Shaping a nanobody against a fungal DUF952 protein

The starting design is a 120-residue nanobody aimed at a DUF952 domain-containing protein from sordariomyceta. Every structure and change in binding described here comes from computer prediction, not measurement.

Target sequence: MTSSHPPMPPYIYKILPSAPESPMPAALAASDLDRADGFIHTSTASVIPTTSRLFFSAAPALWILKLSTTALARDGARCLWEGPQGCVHVYAADAGLVSLGAANVVDVMRFVRREEEPWEEVFGKEDARAWLVDA

Starting design: DVQLVESGGGLVQPGGSLRLSCAASGDNFHFNGMGWYRQAPGKQRELVATITYEGVANYADSVKGRFTISRDNAKNTVYLQMNSLRPEDTAVYYCNAPTDSRFRGFQEYWGQGTLVTVSS

Residues are numbered sequentially along each chain, not by an antibody scheme. The nanobody's CDR1 and CDR2 lie against target Asp32 to Asp37 and Phe55 to Ala59, with framework residues alongside. CDR3 covers target Leu54 and Phe55 and reaches His41, His89 and Tyr91. Each step makes replacements in the running best, initially this design.

Step 1 is E54F in CDR2, where the binder's Glu54 hydrogen-bonds to the backbone of target Asp32 and Leu33. Can you tell whether it improves or worsens binding?

Prediction: It worsens it greatly, leaving no reliable pose. A phenyl ring cannot replace those hydrogen bonds, which may be the cause.

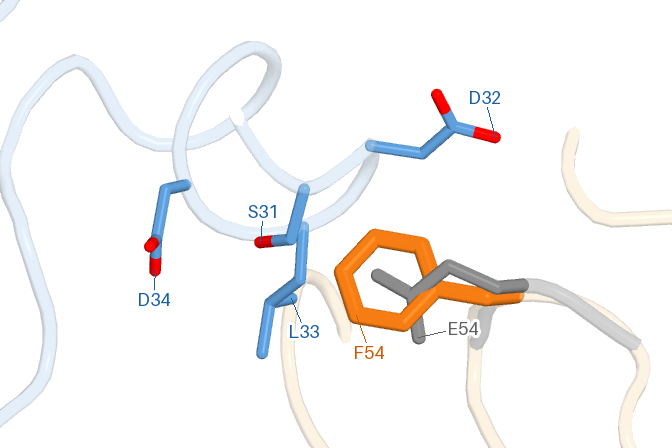
E54F laid onto the earlier pose near target Asp32 and Leu33, with the old side chain gray, the new one orange and target residues blue. Throughout, dashed lines are the polar contacts of just the one model drawn; a bond that most other predictions lack is treated as absent in the text.

Step 2 is T50W in CDR2, where the binder's Thr50 rests against target Ala58. Where does this variant land relative to the running best?

Prediction: Far below it. The tryptophan adds packing and a hydrogen bond at target Phe55, but the binder loses hydrogen bonds from Tyr37 to target Ser57 and from Asp100 to target His41. The bulky ring probably shifts the fit.

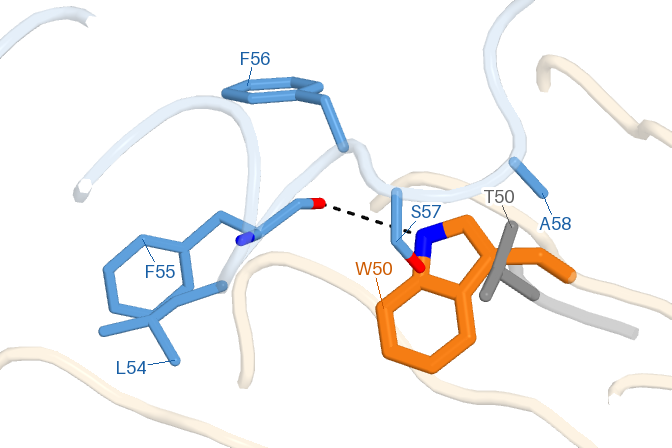
T50W beside target Phe55 and Ala58.

Step 3 combines H30L in CDR1 with D100L and R102T in CDR3. The binder's His30 hydrogen-bonds to target Asp37, its Asp100 to target His41 and His89, and its Arg102 to target Tyr91 while also pairing with target Glu82. What happens to binding with all three?

Prediction: It gets much weaker, and the model cannot place the binder with confidence. Losing so many polar contacts is a plausible cause, but no single replacement can be blamed.

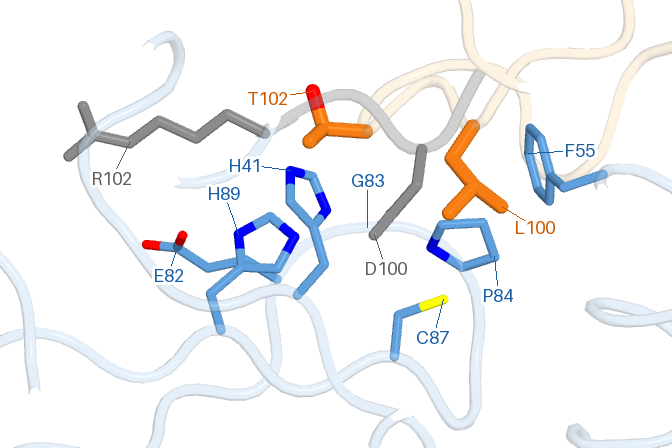
D100L and R102T near target His41, Glu82 and His89.

Step 4 is R102N alone, replacing the CDR3 arginine that reaches target Glu82 and Tyr91. Does it compromise recognition of the target?

Prediction: Yes, severely. The asparagine only grazes target Gly83 and Pro84, and the binder's Asp100 loses its hydrogen bond to target His89. The shorter side chain seems unable to hold this end of the loop in place.

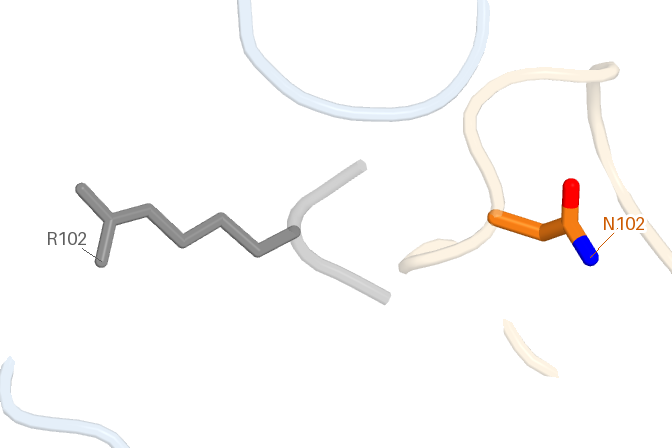
R102N, with the old binder laid onto the new pose and no target residue close enough to draw.

Step 5 is G33A in CDR1, where the binder's Gly33 hardly reaches target Phe55. Does it improve or worsen binding?

Prediction: It improves it, and G33A joins the running best. The added methyl group meets target Phe55, probably filling a small hydrophobic gap. The binder's Arg102 trades its salt bridge with target Glu82 for a hydrogen bond to the backbone of target Asp37, so that bridge appears dispensable.

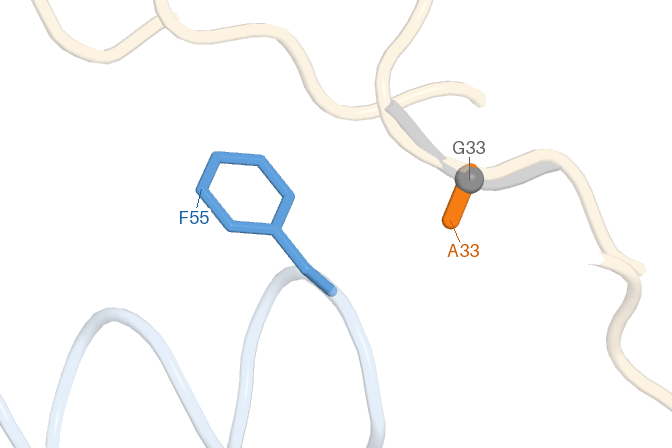
G33A beside target Phe55.

Step 6 is E54L. The binder's Glu54 now touches target Ser31 as well as bonding to the backbone of target Asp32 and Leu33. Where does the variant land against the running best?

Prediction: Far below it, with no dependable pose. Leucine is smaller than phenylalanine, which suggests that the missing hydrogen-bond acceptors matter more than bulk.

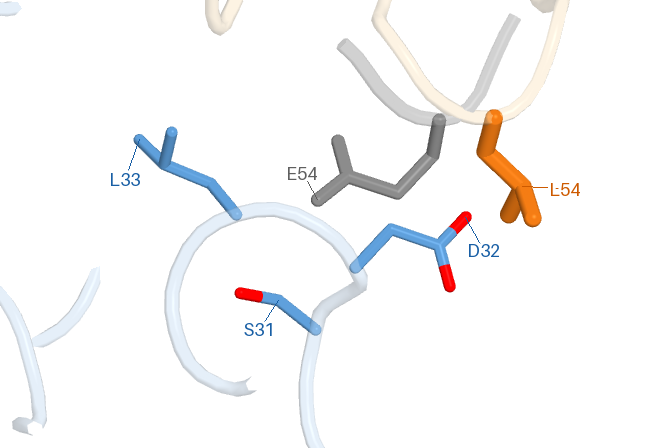
E54L near target Ser31, Asp32 and Leu33.

Step 7 is T99D in CDR3, where the binder's Thr99 only brushes target Phe55. What happens to binding?

Prediction: It gets much weaker. The aspartate makes equally little contact, but its neighbor Asp100 loses the hydrogen bonds to target His41 and His89. The threonine may help shape the loop.

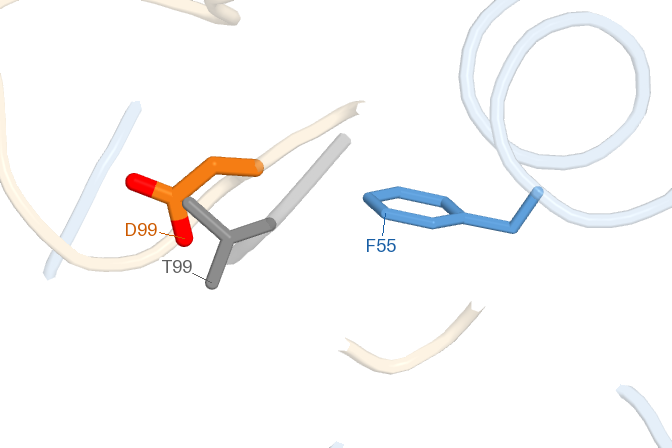
T99D beside target Phe55.

Step 8 is E54Y, again replacing the CDR2 glutamate that bonds to the backbone of target Asp32 and Leu33. Is recognition compromised?

Prediction: Yes, badly, and no trustworthy pose emerges. Tyrosine can hydrogen-bond, but a hydroxyl at the end of a rigid ring is probably a poor substitute for a carboxylate.

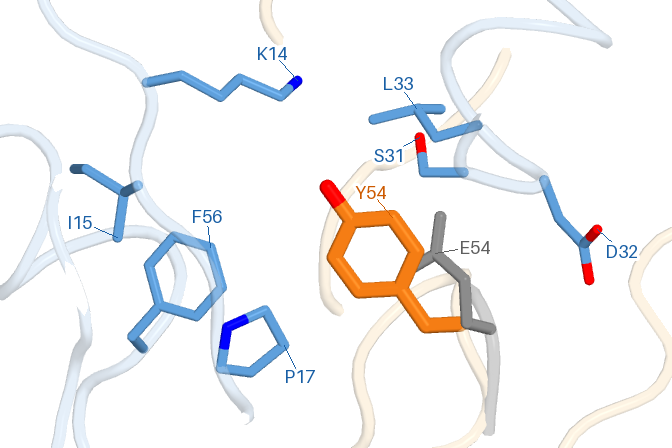
E54Y near target Pro17, Asp32, Leu33 and Phe56.

Step 9 combines N58V in CDR2 with R102F and G105T in CDR3. The binder's Asn58 touches target Ala58 and Ala59, its Arg102 hydrogen-bonds to target Asp37 and Tyr91, and its Gly105 skims the target loop around Gly83. Does the set improve or worsen binding?

Prediction: It worsens it. The valine keeps only target Ala58, the phenylalanine lies against target Phe39 and His89 without hydrogen bonds, and the threonine grazes target Pro84. Lost polar contacts may outweigh the new packing, though the three effects cannot be separated.

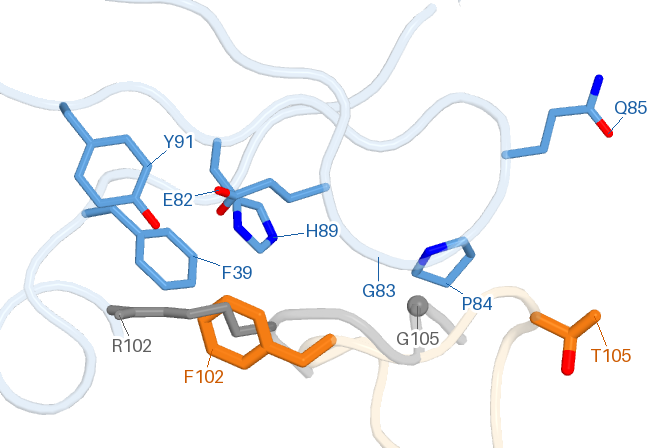
R102F and G105T near target Phe39, Pro84, His89 and Tyr91.

Step 10 is T52I in CDR2, where the binder's Thr52 sits against target Phe56. Where does this variant land?

Prediction: Above the running best, so T52I is carried forward with G33A. The isoleucine keeps target Phe56 and also reaches target Pro17. A larger nonpolar side chain likely suits these two hydrophobic rings.

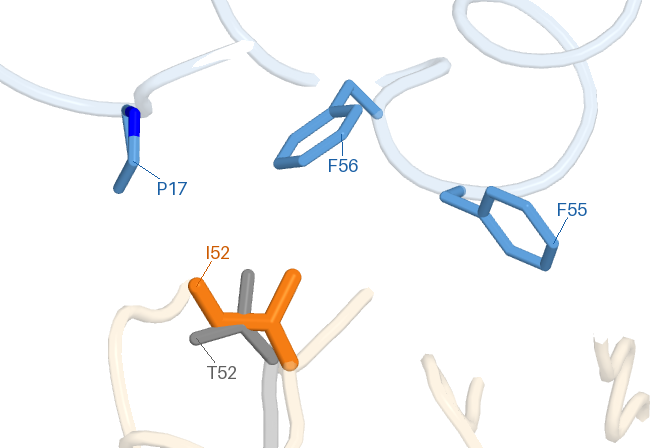
T52I beside target Pro17 and Phe56.

Step 11 is E54D, shortening the CDR2 side chain that bonds to the backbone of target Asp32 and Leu33. What happens to binding?

Prediction: It gets weaker, though less drastically than with the earlier replacements here. The aspartate keeps both backbone hydrogen bonds but sits near the like charge of target Asp32, and the binder's Asp100 loses target His89. Either change could contribute.

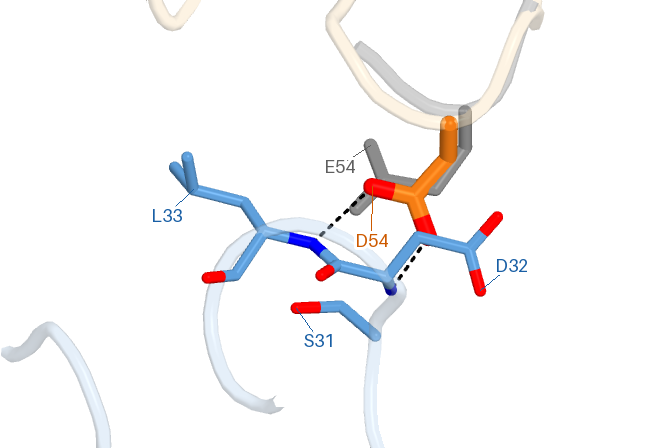
E54D near target Ser31, Asp32 and Leu33.

Step 12 is T99S, removing a methyl group from the CDR3 threonine at the edge of target Phe55. Does it compromise recognition?

Prediction: Yes, severely. The serine also scarcely touches the target, and the binder's Asp100 again loses its hydrogen bond to target His89. Since both aspartate and serine fare poorly, threonine's branched shape may be what supports the loop.

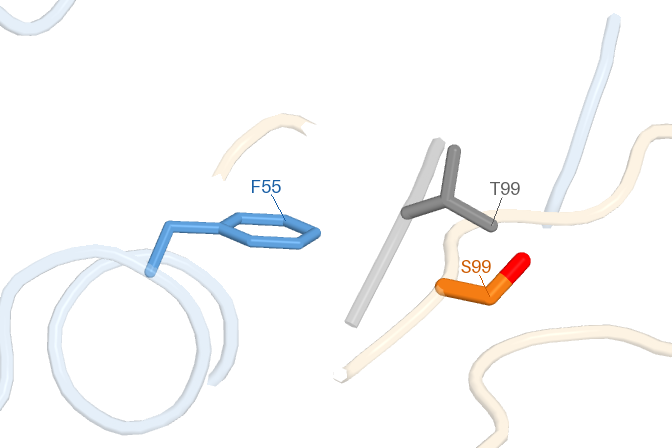
T99S beside target Phe55.

Step 13 is E54I, at the CDR2 glutamate that bonds to the backbone of target Asp32 and Leu33. Is binding improved or worsened?

Prediction: It is greatly worsened, and the pose becomes uncertain. Only glutamate and aspartate have given a confident pose here, which points to a need for a carboxylate.

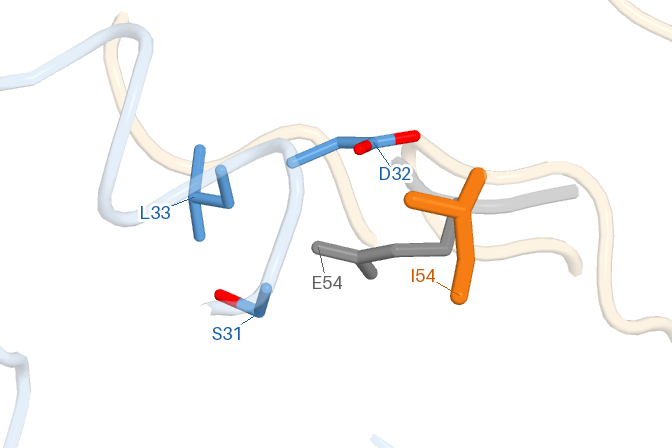
E54I laid onto the earlier pose near target Ser31, Asp32 and Leu33.

Step 14 is D100W in CDR3, where the binder's Asp100 touches target Phe55 and hydrogen-bonds to target His41 and His89. Where does it land relative to the running best?

Prediction: Far below it. The tryptophan contacts only target Pro84, and the binder's Arg102 loses its hydrogen bond to target Tyr91. The histidine site apparently suits a small acceptor much better than a large ring.

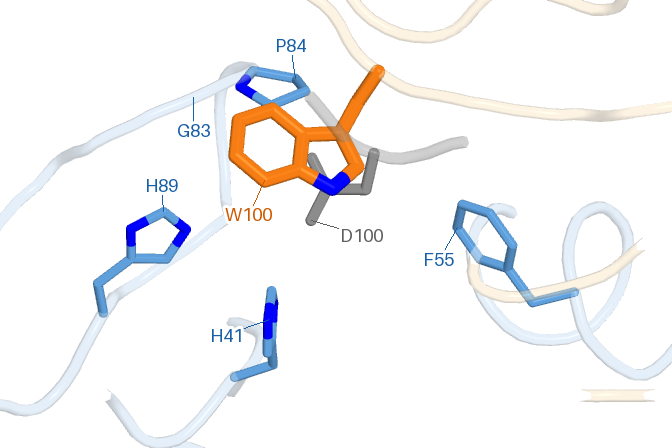
D100W near target His41, Pro84 and His89, with the old binder laid onto the new pose.

Step 15 is Y53F in CDR2, where the binder's Tyr53 lies against target Asp32, Leu33 and Ala36. What happens to binding?

Prediction: It is roughly unchanged, and the running best keeps its tyrosine. Phenylalanine makes the same contacts, so the hydroxyl seems to add little.

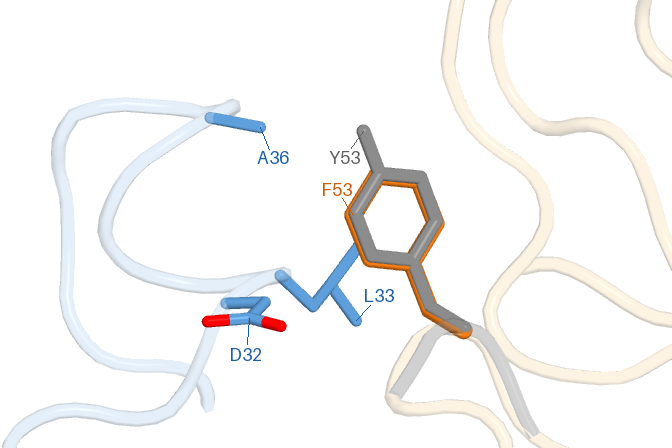
Y53F beside target Asp32, Leu33 and Ala36.

Step 16 combines H30R, E54D and F106L, one in each CDR. The binder's His30 touches target Ala36 and bonds to target Asp37, its Glu54 bonds to the backbone of target Asp32 and Leu33, and its Phe106 contacts target Val47, Thr51, Leu54, Phe55 and Cys87. Does the combination compromise recognition?

Prediction: No, recognition improves, and all three enter the running best. The arginine forms a salt bridge with target Asp37 and a hydrogen bond to the backbone of target Ala36. The aspartate keeps the backbone bonds, and the leucine trades target Val47 for Gln85. Because E54D alone was unfavorable, the gain probably comes from the other replacements or from the combination.

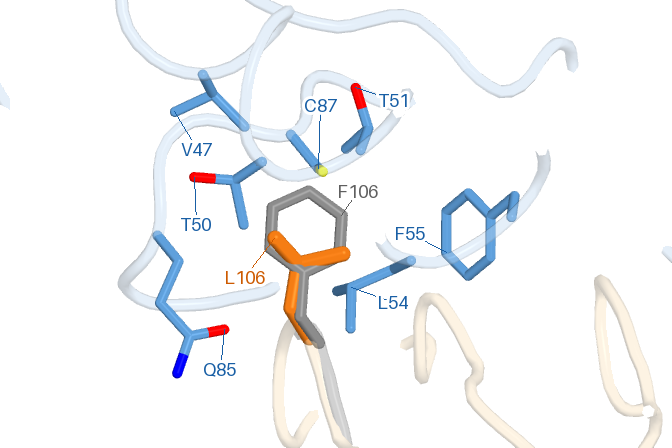
F106L among target Thr51, Leu54, Phe55, Gln85 and Cys87.

Step 17 is E108M in CDR3, where the binder's Glu108 rests on target Leu54. Does it improve or worsen binding?

Prediction: It worsens it greatly. The methionine still touches target Leu54, while the binder's Asp100 loses packing against target His41, Phe55 and Cys87. The local contact does not explain the drop, and an effect on loop shape is only a possibility.

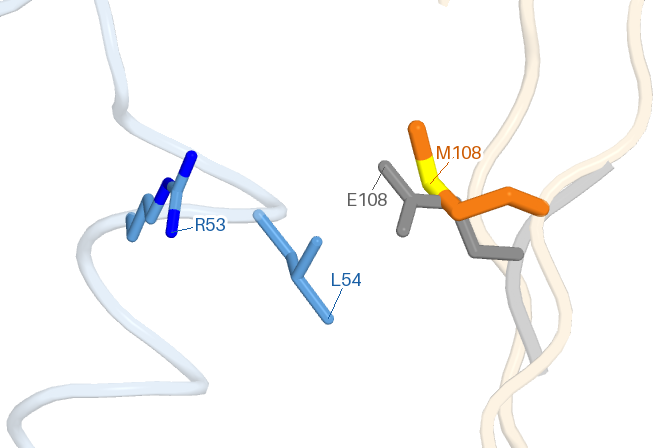
E108M beside target Arg53 and Leu54.

Step 18 is L106F, restoring the original CDR3 residue where the binder's Leu106 contacts target Thr51, Leu54, Phe55, Gln85 and Cys87. Where does this variant land?

Prediction: Below the running best, so leucine stays. The ring reaches target Thr50 and Pro84, but the binder's Asp100 loses its hydrogen bond to target His41. This isolates a benefit of leucine in this background, perhaps because it lets the loop seat better.

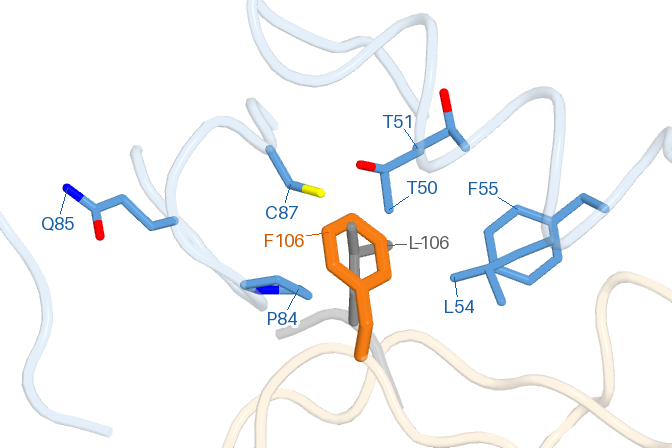
L106F among target Thr50, Leu54, Phe55, Pro84 and Cys87.

The best design overall is that of step 16, carrying H30R, G33A, T52I, E54D and F106L. It has a confidently modelled interface and is predicted to bind far better than the start.

Final design: DVQLVESGGGLVQPGGSLRLSCAASGDNFRFNAMGWYRQAPGKQRELVATIIYDGVANYADSVKGRFTISRDNAKNTVYLQMNSLRPEDTAVYYCNAPTDSRFRGLQEYWGQGTLVTVSS

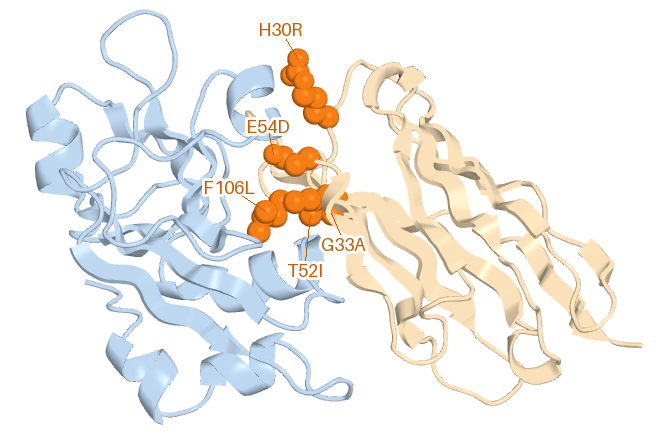
The final complex, with the target pale blue, the binder pale orange and side chains that differ from the start as orange spheres.

For this target, the predictions favor modest hydrophobic side chains around the Leu54 to Phe56 patch: alanine at binder position 33, isoleucine at 52 and leucine at 106. Either tyrosine or phenylalanine serves at binder position 53.

They also favor polar anchors. Binder position 54 needs a carboxylate facing the backbone of target Asp32 and Leu33, with glutamate preferred in the direct comparison. The binder's Asp100 should stay bonded to target His41 and His89, and its Arg102 to target Tyr91. Arginine at binder position 30 complements target Asp37, although it was never tried alone.

The predictions argue against hydrophobic or aromatic residues at binder position 54, tryptophan at 50 or 100, and shortening Arg102. They also favor leaving the binder's Thr99 and Glu108 in place despite their sparse contacts. Many unfavorable replacements loosen Asp100 from the target's histidines, so that contact is worth checking even after a change elsewhere.